Biochemist: The target is a NusB/RsmB/TIM44 domain-containing protein from Acholeplasmataceae.

Target sequence: MEDKIARIKAMIYLYNADINNELDLDAKFIKEKCNDKLAYSIIIGTLMKLDSIDFLINKYITNYSLNRLNYVTRSIVRSATYELIYTDAKPEVVINTALDLCHEYTELEHGESSRLVNSLLDRIYKETKDGRS

Starting binder: QTNEALRELAEEVFEQGRRYARRRAKTNPKARRLDANLGRLRKQFREAPDITEEDVAALLRSIDAFVSQ

The two are predicted to dock like this:
């Protein structure tokens, strides 16, 4: 519950920064806007690694590009990718939360964004961090 | 307060959504209407005894409907 609120905070911050062309890293400004430690770490980490994260998203997204995702979905995928790759958060928790947020925040239609996001995040995790063969 | 975190989220969404709309309001009547609607809704959120996660989600979806046009 509290971790979900932190992920919502991170998503909303990244969404608002994105739509206003303000995805620059400003740790002092972010600290003033966000006292939740988990939300803060996700926002800062996503922005610090943004080029690498966007590269991974574009590499594994099928039939789309990152820039063709709606802004809310893009923010969800960016923050979830950060957690999957750069933290010890359980991948099933990160992915399931991202799917819940897609359902709640992006669309009332049956599952279109959620199916794309599930496939994308699963591939990113398996091809980068899980690395098993 | 049980909904303090949600109120903080809502206030941020209102602030940034209105900022987005105001940047476009001079040339876009729909942006002006969005800004006015957000002002009225912000008052309703502040006067409500409680707000829910769905209230915040509905707010963000309404802003994103304009942004994504």
């Amino acid at each position: 519950m509290e971790d979900k609120i932190a992920r919502i905070k991170a998503m909303i911050y990244l969404y608002n920064a994105d739509i206003n062309n303000e995805l620059d890293l400003d740790a002092k400004f972010i600290k003033e806007k966000c006292n939740d430690k988990l939300a803060y770490s996700i926002i800062i980490g996503t922005l610090m690694k943004l080029d690498s994260i966007d590269f991974l998203i574009n590499k594994y997204i099928t039939n789309y590009s990152l820039n063709r995702l709606n802004y809310v979905t893009r923010s969800i995928v960016r923050s979830a990718t950060y957690e999957l790759i750069y933290t010890d958060a359980k991948p099933e928790v990160v992915i399931n939360t991202a799917l819940d947020l897609c359902h709640e925040y992006t669309e009332l239609e049956h599952g279109e964004s959620s199916r794309l996001v599930n496939s994308l995040l699963d591939r990113i995790y398996k091809e980068t961090k899980d690395g098993r063969s | 307060q049980t909904n303090e975190a949600l109120r903080e989220l809502a206030e941020e969404v209102f602030e940034q959504g209105r900022r987005y709309a105001r940047r476009r309001a001079k040339t876009n009547p729909k942006a002006r209407r969005l800004d006015a609607n957000l002002g009225r809704l912000r008052k309703q959120f502040r006067e409500a005894p409680d707000i829910t996660e769905e209230d915040v989600a509905a707010l963000l979806r309404s802003i994103d409907a304009f942004v994504s046009q």

Structural biologist: Every structure and outcome here is a computed prediction, not a measurement.

Biochemist: In binder helix 3, Asp64 hydrogen-bonds to target Tyr15 and touches Val72, while Ser68 grazes target Asn70. Should I expect Asp64→Asn with Ser68→Glu to boost binding?

Structural biologist: Yes, a boost is predicted, and this variant becomes the parent. Asn64 keeps the same contacts without the charge. Glu68 lies against target Asn70 and Tyr71, hydrogen-bonding to the latter's backbone. Its longer reach may help, though either substitution could be responsible.

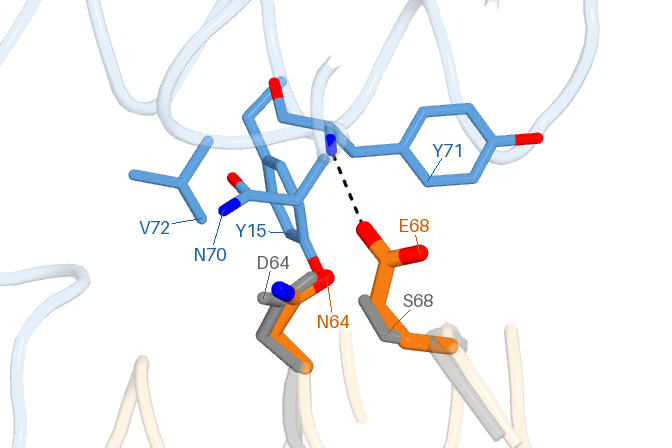
Asp64→Asn and Ser68→Glu near target Tyr15, Asn70, Tyr71 and Val72, with old side chains gray, new ones orange and target residues blue. Dashes in these pictures mark polar contacts in a single prediction; the discussion ignores those that don't recur across predictions.

Biochemist: In helix 1, Thr2 and Leu6 only brush target Met1 and Ile5, respectively. Does Thr2→Arg with Leu6→Ile sacrifice strength?

Structural biologist: No, predicted strength is preserved, and the parent stays. Arg2 rests against Met1, while Ile6 has no lasting contact. Both positions seem peripheral.

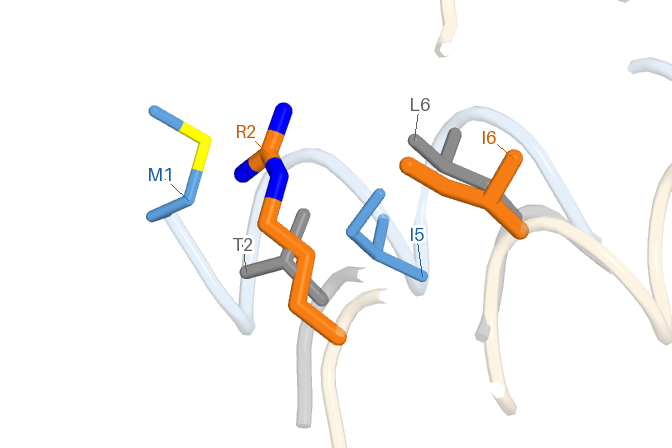
Thr2→Arg and Leu6→Ile with target Met1 and Ile5.

Biochemist: Binder Gln16 rests on target Asn16, and binder Arg19 forms a salt bridge with target Glu22. What happens to affinity with Gln16→Glu and Arg19→Lys?

Structural biologist: Predicted affinity falls. Lys19 keeps the bridge and touches target Asn20. Glu16 hydrogen-bonds to Asn20 but brings negative charge near Glu22. Repulsion is plausible, though the substitutions aren't separated.

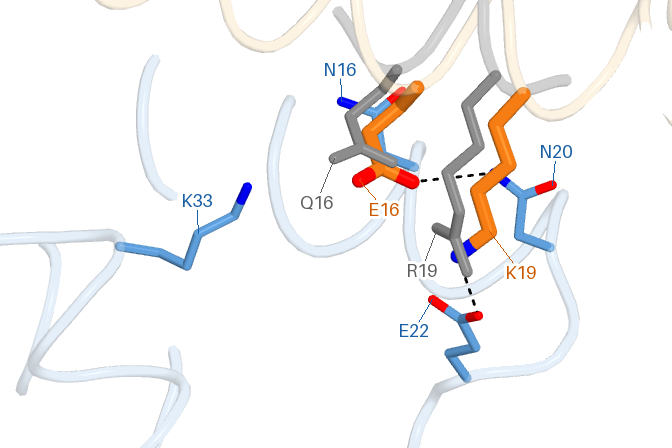
Gln16→Glu and Arg19→Lys with target Asn16, Asn20 and Glu22.

Biochemist: Ala57, in helix 3, sits against target Tyr105. Should I expect Ala57→Val to boost binding?

Structural biologist: No, expect a decline. Valine touches target Glu104 as well as Tyr105, but its branched side chain may crowd this spot, and it suits a helix less well than alanine.

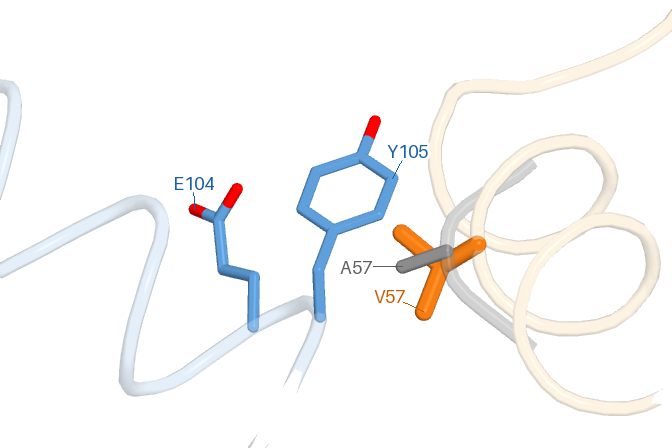
Ala57→Val with target Glu104 and Tyr105.

Biochemist: Does Ala57→Ile, at that same Tyr105 contact, sacrifice strength?

Structural biologist: Yes, the modelled binding weakens. Isoleucine also reaches Glu104, and binder Leu60 now meets target Ile12. The added contact doesn't pay, suggesting that position 57 has little room for branched bulk.

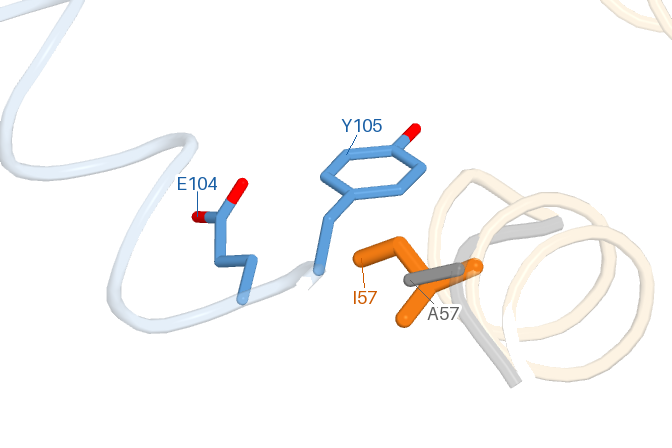
Ala57→Ile with target Glu104 and Tyr105.

Biochemist: Binder Tyr20 leans on target Ile19. What happens to affinity with Tyr20→His?

Structural biologist: Computed affinity drops. Histidine still touches Ile19 and adds a hydrogen bond to its backbone, but the smaller, more polar ring probably covers that hydrophobic side chain less well.

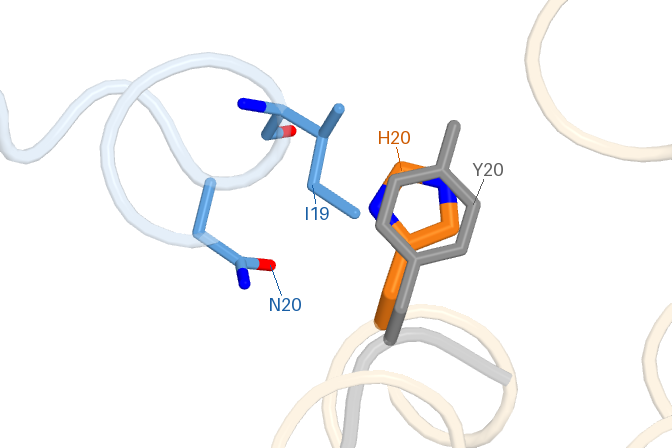
Tyr20→His with target Ile19 and Asn20.

Biochemist: Back to binder Gln16, lying against target Asn16. Should I expect Gln16→Gly to boost binding?

Structural biologist: Yes, a boost is likely in the model, and this becomes the parent. Backbone hydrogen bonds appear from Gly16 and binder Tyr20 to target Asn20, and from binder Glu12 to target Asn16. Glycine usually destabilizes helices, but removing the side chain may let this one settle closer.

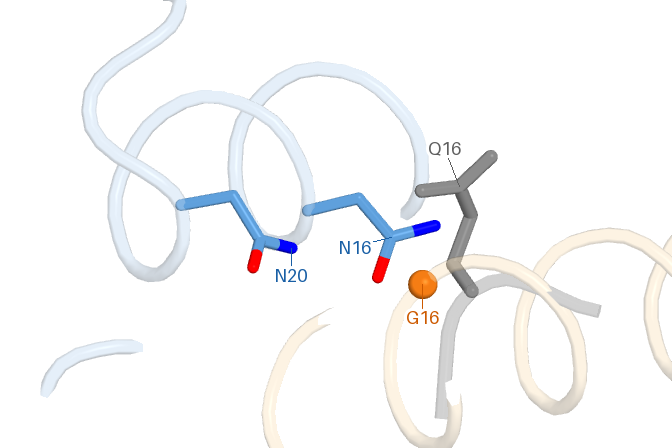
Gln16→Gly with target Asn16 and Asn20.

Biochemist: Binder Glu15 forms a salt bridge with target Lys33. Does Glu15→Asp sacrifice strength?

Structural biologist: No, predicted strength holds, so the parent remains. The shorter aspartate loses the bridge, which apparently contributes little.

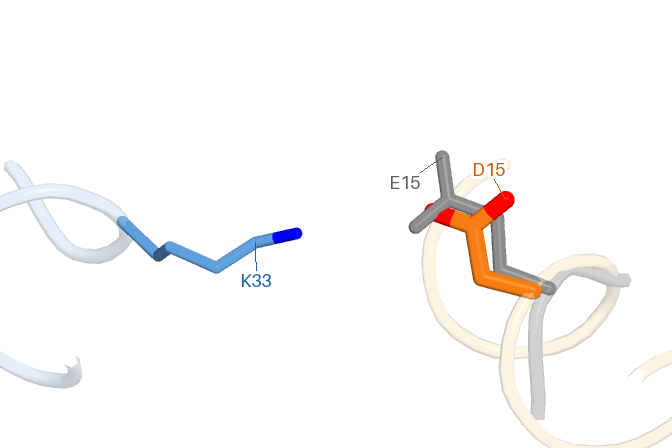
Glu15→Asp with target Lys33.

Biochemist: Binder Glu8 pairs with target Lys9. What happens to affinity when Glu8→Lys reverses the charge?

Structural biologist: Predicted affinity holds steady, and the substitution isn't kept. Lys8 makes no stable target contact. Water competes for exposed charges, which may explain why losing this pair costs so little.

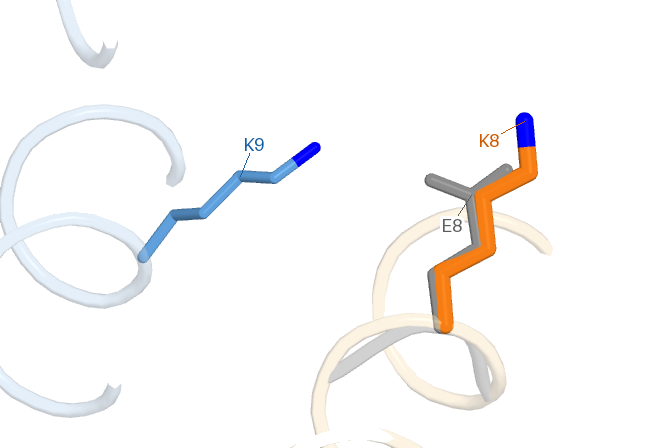
Glu8→Lys with target Lys9.

Biochemist: Binder Gly17 and Ile63 skim target Asn16 and Tyr15, respectively. Should I expect Gly17→Asn with Ile63→Arg to boost binding?

Structural biologist: No, expect a steep decline. Asn17 hydrogen-bonds to Tyr15, which Arg63 hardly reaches, while binder Asn64 loses its hold on that tyrosine. Added bulk or charge may disturb how the helices sit around it, though I can't single out either substitution.

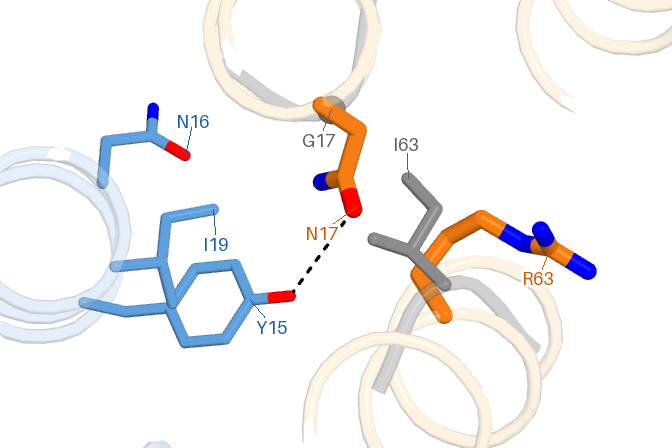
Gly17→Asn and Ile63→Arg with target Tyr15, Asn16 and Ile19.

Biochemist: Binder Arg19 touches target Asn20 and pairs with Glu22, while binder Leu60 nestles among target Tyr15, Val72 and Tyr105. Does Arg19→Glu with Leu60→Asp sacrifice strength?

Structural biologist: Yes, the predicted loss is large. Glu19 puts a like charge beside Glu22, and Asp60 keeps only faint contact with leucine's partners. Charge repulsion and a carboxylate in a hydrophobic patch could both contribute.

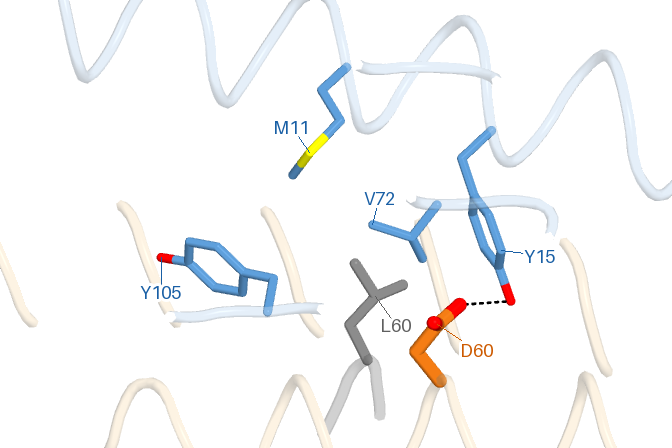
Leu60→Asp with target Met11, Tyr15, Val72 and Tyr105.

Biochemist: Binder Glu12 and Gly16 make backbone hydrogen bonds with target Asn16 and Asn20, respectively. What happens to affinity with Glu12→Ser and Gly16→Glu?

Structural biologist: Modelled affinity falls sharply. Ser12 scarcely reaches Asn16. Glu16 touches Asn16 and bonds to Asn20 but sits near target Glu22, and binder Tyr20 and Arg23 lose backbone-mediated bonds with Asn20. Both variants with Glu16 fare poorly, which suggests a mismatch, although each carries another substitution.

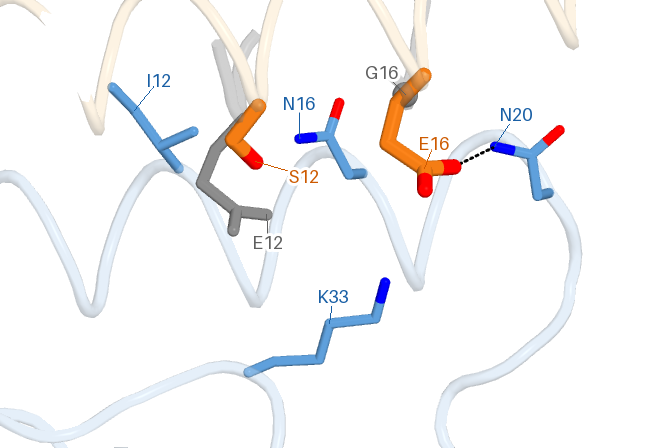
Glu12→Ser and Gly16→Glu with target Ile12, Asn16 and Asn20.

Biochemist: Binder Asn64 hydrogen-bonds to target Tyr15 and touches Val72. Should I expect Asn64→Val to boost binding?

Structural biologist: No, a decline is predicted. Valine still touches Tyr15 but loses the hydrogen bond and the Val72 contact. Aspartate and asparagine both make that bond, so a polar partner seems preferred.

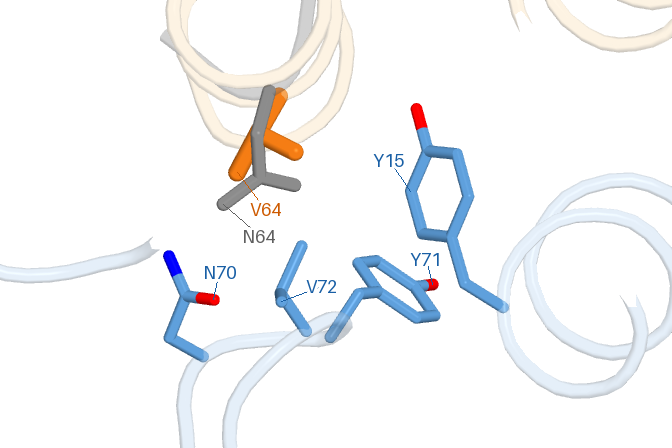
Asn64→Val with target Tyr15 and Val72.

Biochemist: Binder Leu9 contacts target Ile5, Ile8, Lys9 and Ile12. Binder Arg23 hydrogen-bonds to target Asn20 and pairs with Glu22. Does Leu9→Phe with Arg23→His sacrifice strength?

Structural biologist: No, computed strength is about the same, and the parent stands. Phe9 covers the same largely hydrophobic surface, while His23 loses steady contact. Arg23 may be dispensable, unless phenylalanine offsets its loss.

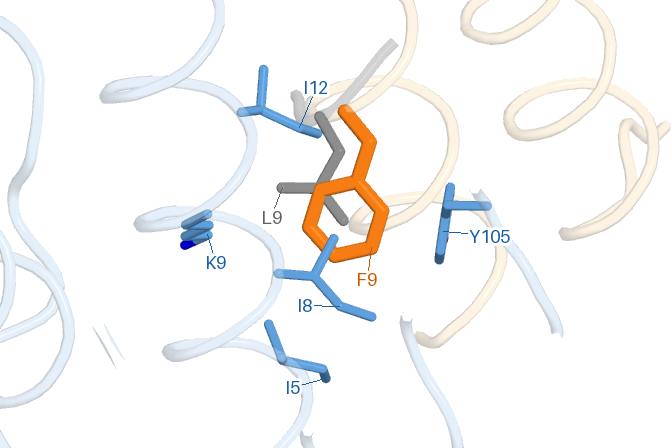
Leu9→Phe with target Ile5, Ile8, Lys9 and Ile12.

Biochemist: Binder Arg19 pairs with target Glu22, and binder Val56 grazes target Ile12 and Tyr105. What happens to affinity with Arg19→Ser and Val56→Ile?

Structural biologist: Predicted affinity is level, so neither is kept. Ser19 trades the salt bridge for a hydrogen bond to target Asn20, and Ile56 remains marginal. That bridge appears replaceable.

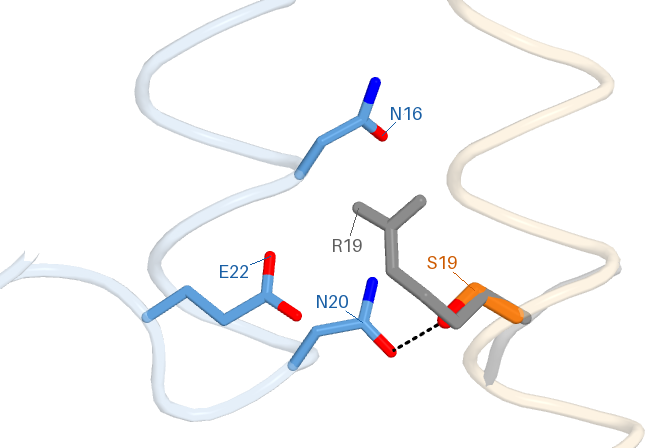
Arg19→Ser with target Asn16, Asn20 and Glu22.

Biochemist: Given binder Arg23's bonds to target Asn20 and Glu22, should I expect Arg23→Lys alone to boost binding?

Structural biologist: No, expect no change, leaving the parent in place. Lysine keeps the salt bridge and the bond to Asn20's backbone. Arginine's additional contacts with Asn20 seem to add little.

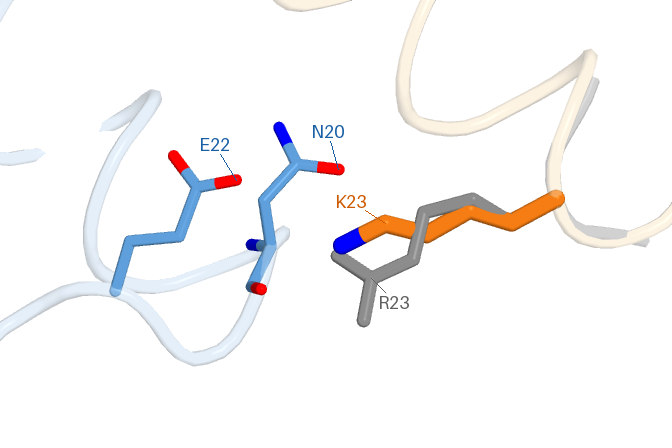
Arg23→Lys with target Asn20 and Glu22.

Biochemist: Binder Arg24 only brushes target Ile19. Does Arg24→Tyr sacrifice strength?

Structural biologist: No, predicted strength is preserved, without displacing the parent. Tyr24 finds no lasting partner. Binder Arg23 loses its bridge to Glu22 and a bond to Asn20, again suggesting that these are optional.

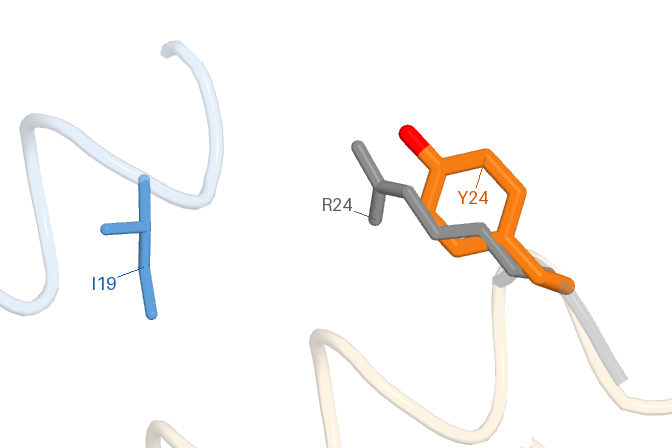
Arg24→Tyr with target Ile19.

Biochemist: Binder Ala57 touches target Tyr105. Binder Arg61 bonds to the backbone of target Glu104 and lies against Tyr105 and Leu108. What happens to affinity with Ala57→Gly and Arg61→Lys?

Structural biologist: Computed affinity holds steady. Gly57 makes only faint contact, while binder Glu53 and Val56 gain contact with Tyr105. Lys61 touches target Tyr105 and Thr106 and bonds to the backbone of Glu107. These rearrangements may compensate for what is lost.

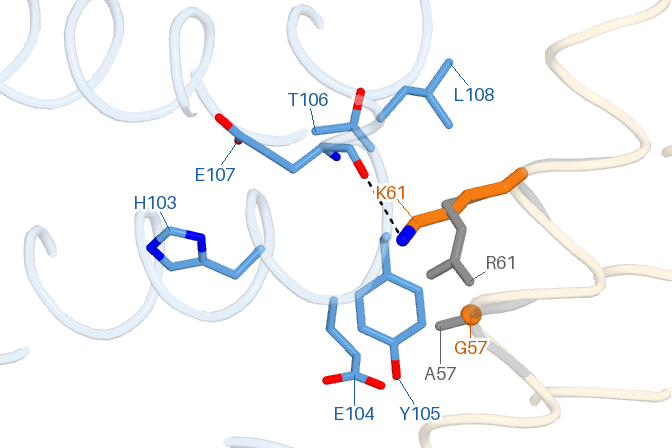
Ala57→Gly and Arg61→Lys with target Glu104, Tyr105, Thr106, Glu107 and Leu108.

Biochemist: Which design comes out best overall?

Structural biologist: The parent carrying Gln16→Gly, Asp64→Asn and Ser68→Glu. It is predicted to bind better than the start, with a confidently modelled interface.

Final binder: QTNEALRELAEEVFEGGRRYARRRAKTNPKARRLDANLGRLRKQFREAPDITEEDVAALLRSINAFVEQ

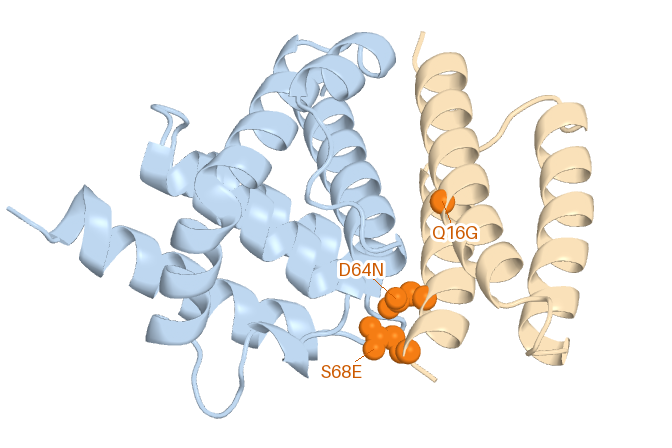
The final complex, with the target pale blue, the binder pale orange and side chains that differ from the start as orange spheres.

Biochemist: So what does this target want from a binder?

Structural biologist: On helix 1, the predictions favor a large hydrophobic residue at 9 against the target's isoleucines, glycine at 16 beside target Asn20, and tyrosine over histidine at 20 against target Ile19.

On helix 3, they favor a small residue at 57 and a hydrogen-bonding one at 64 for target Tyr15. The best design also has leucine at 60 in the hydrophobic patch, a long basic residue at 61 and glutamate at 68 reaching target Tyr71, though none of these is varied alone. The salt bridges from binder positions 8, 15, 19 and 23 each look expendable.

The predictions argue against valine or isoleucine at 57 and valine at 64. On evidence from paired substitutions only, they also disfavor acids at 16 or 19 near target Glu22, aspartate at 60, and asparagine at 17 together with arginine at 63.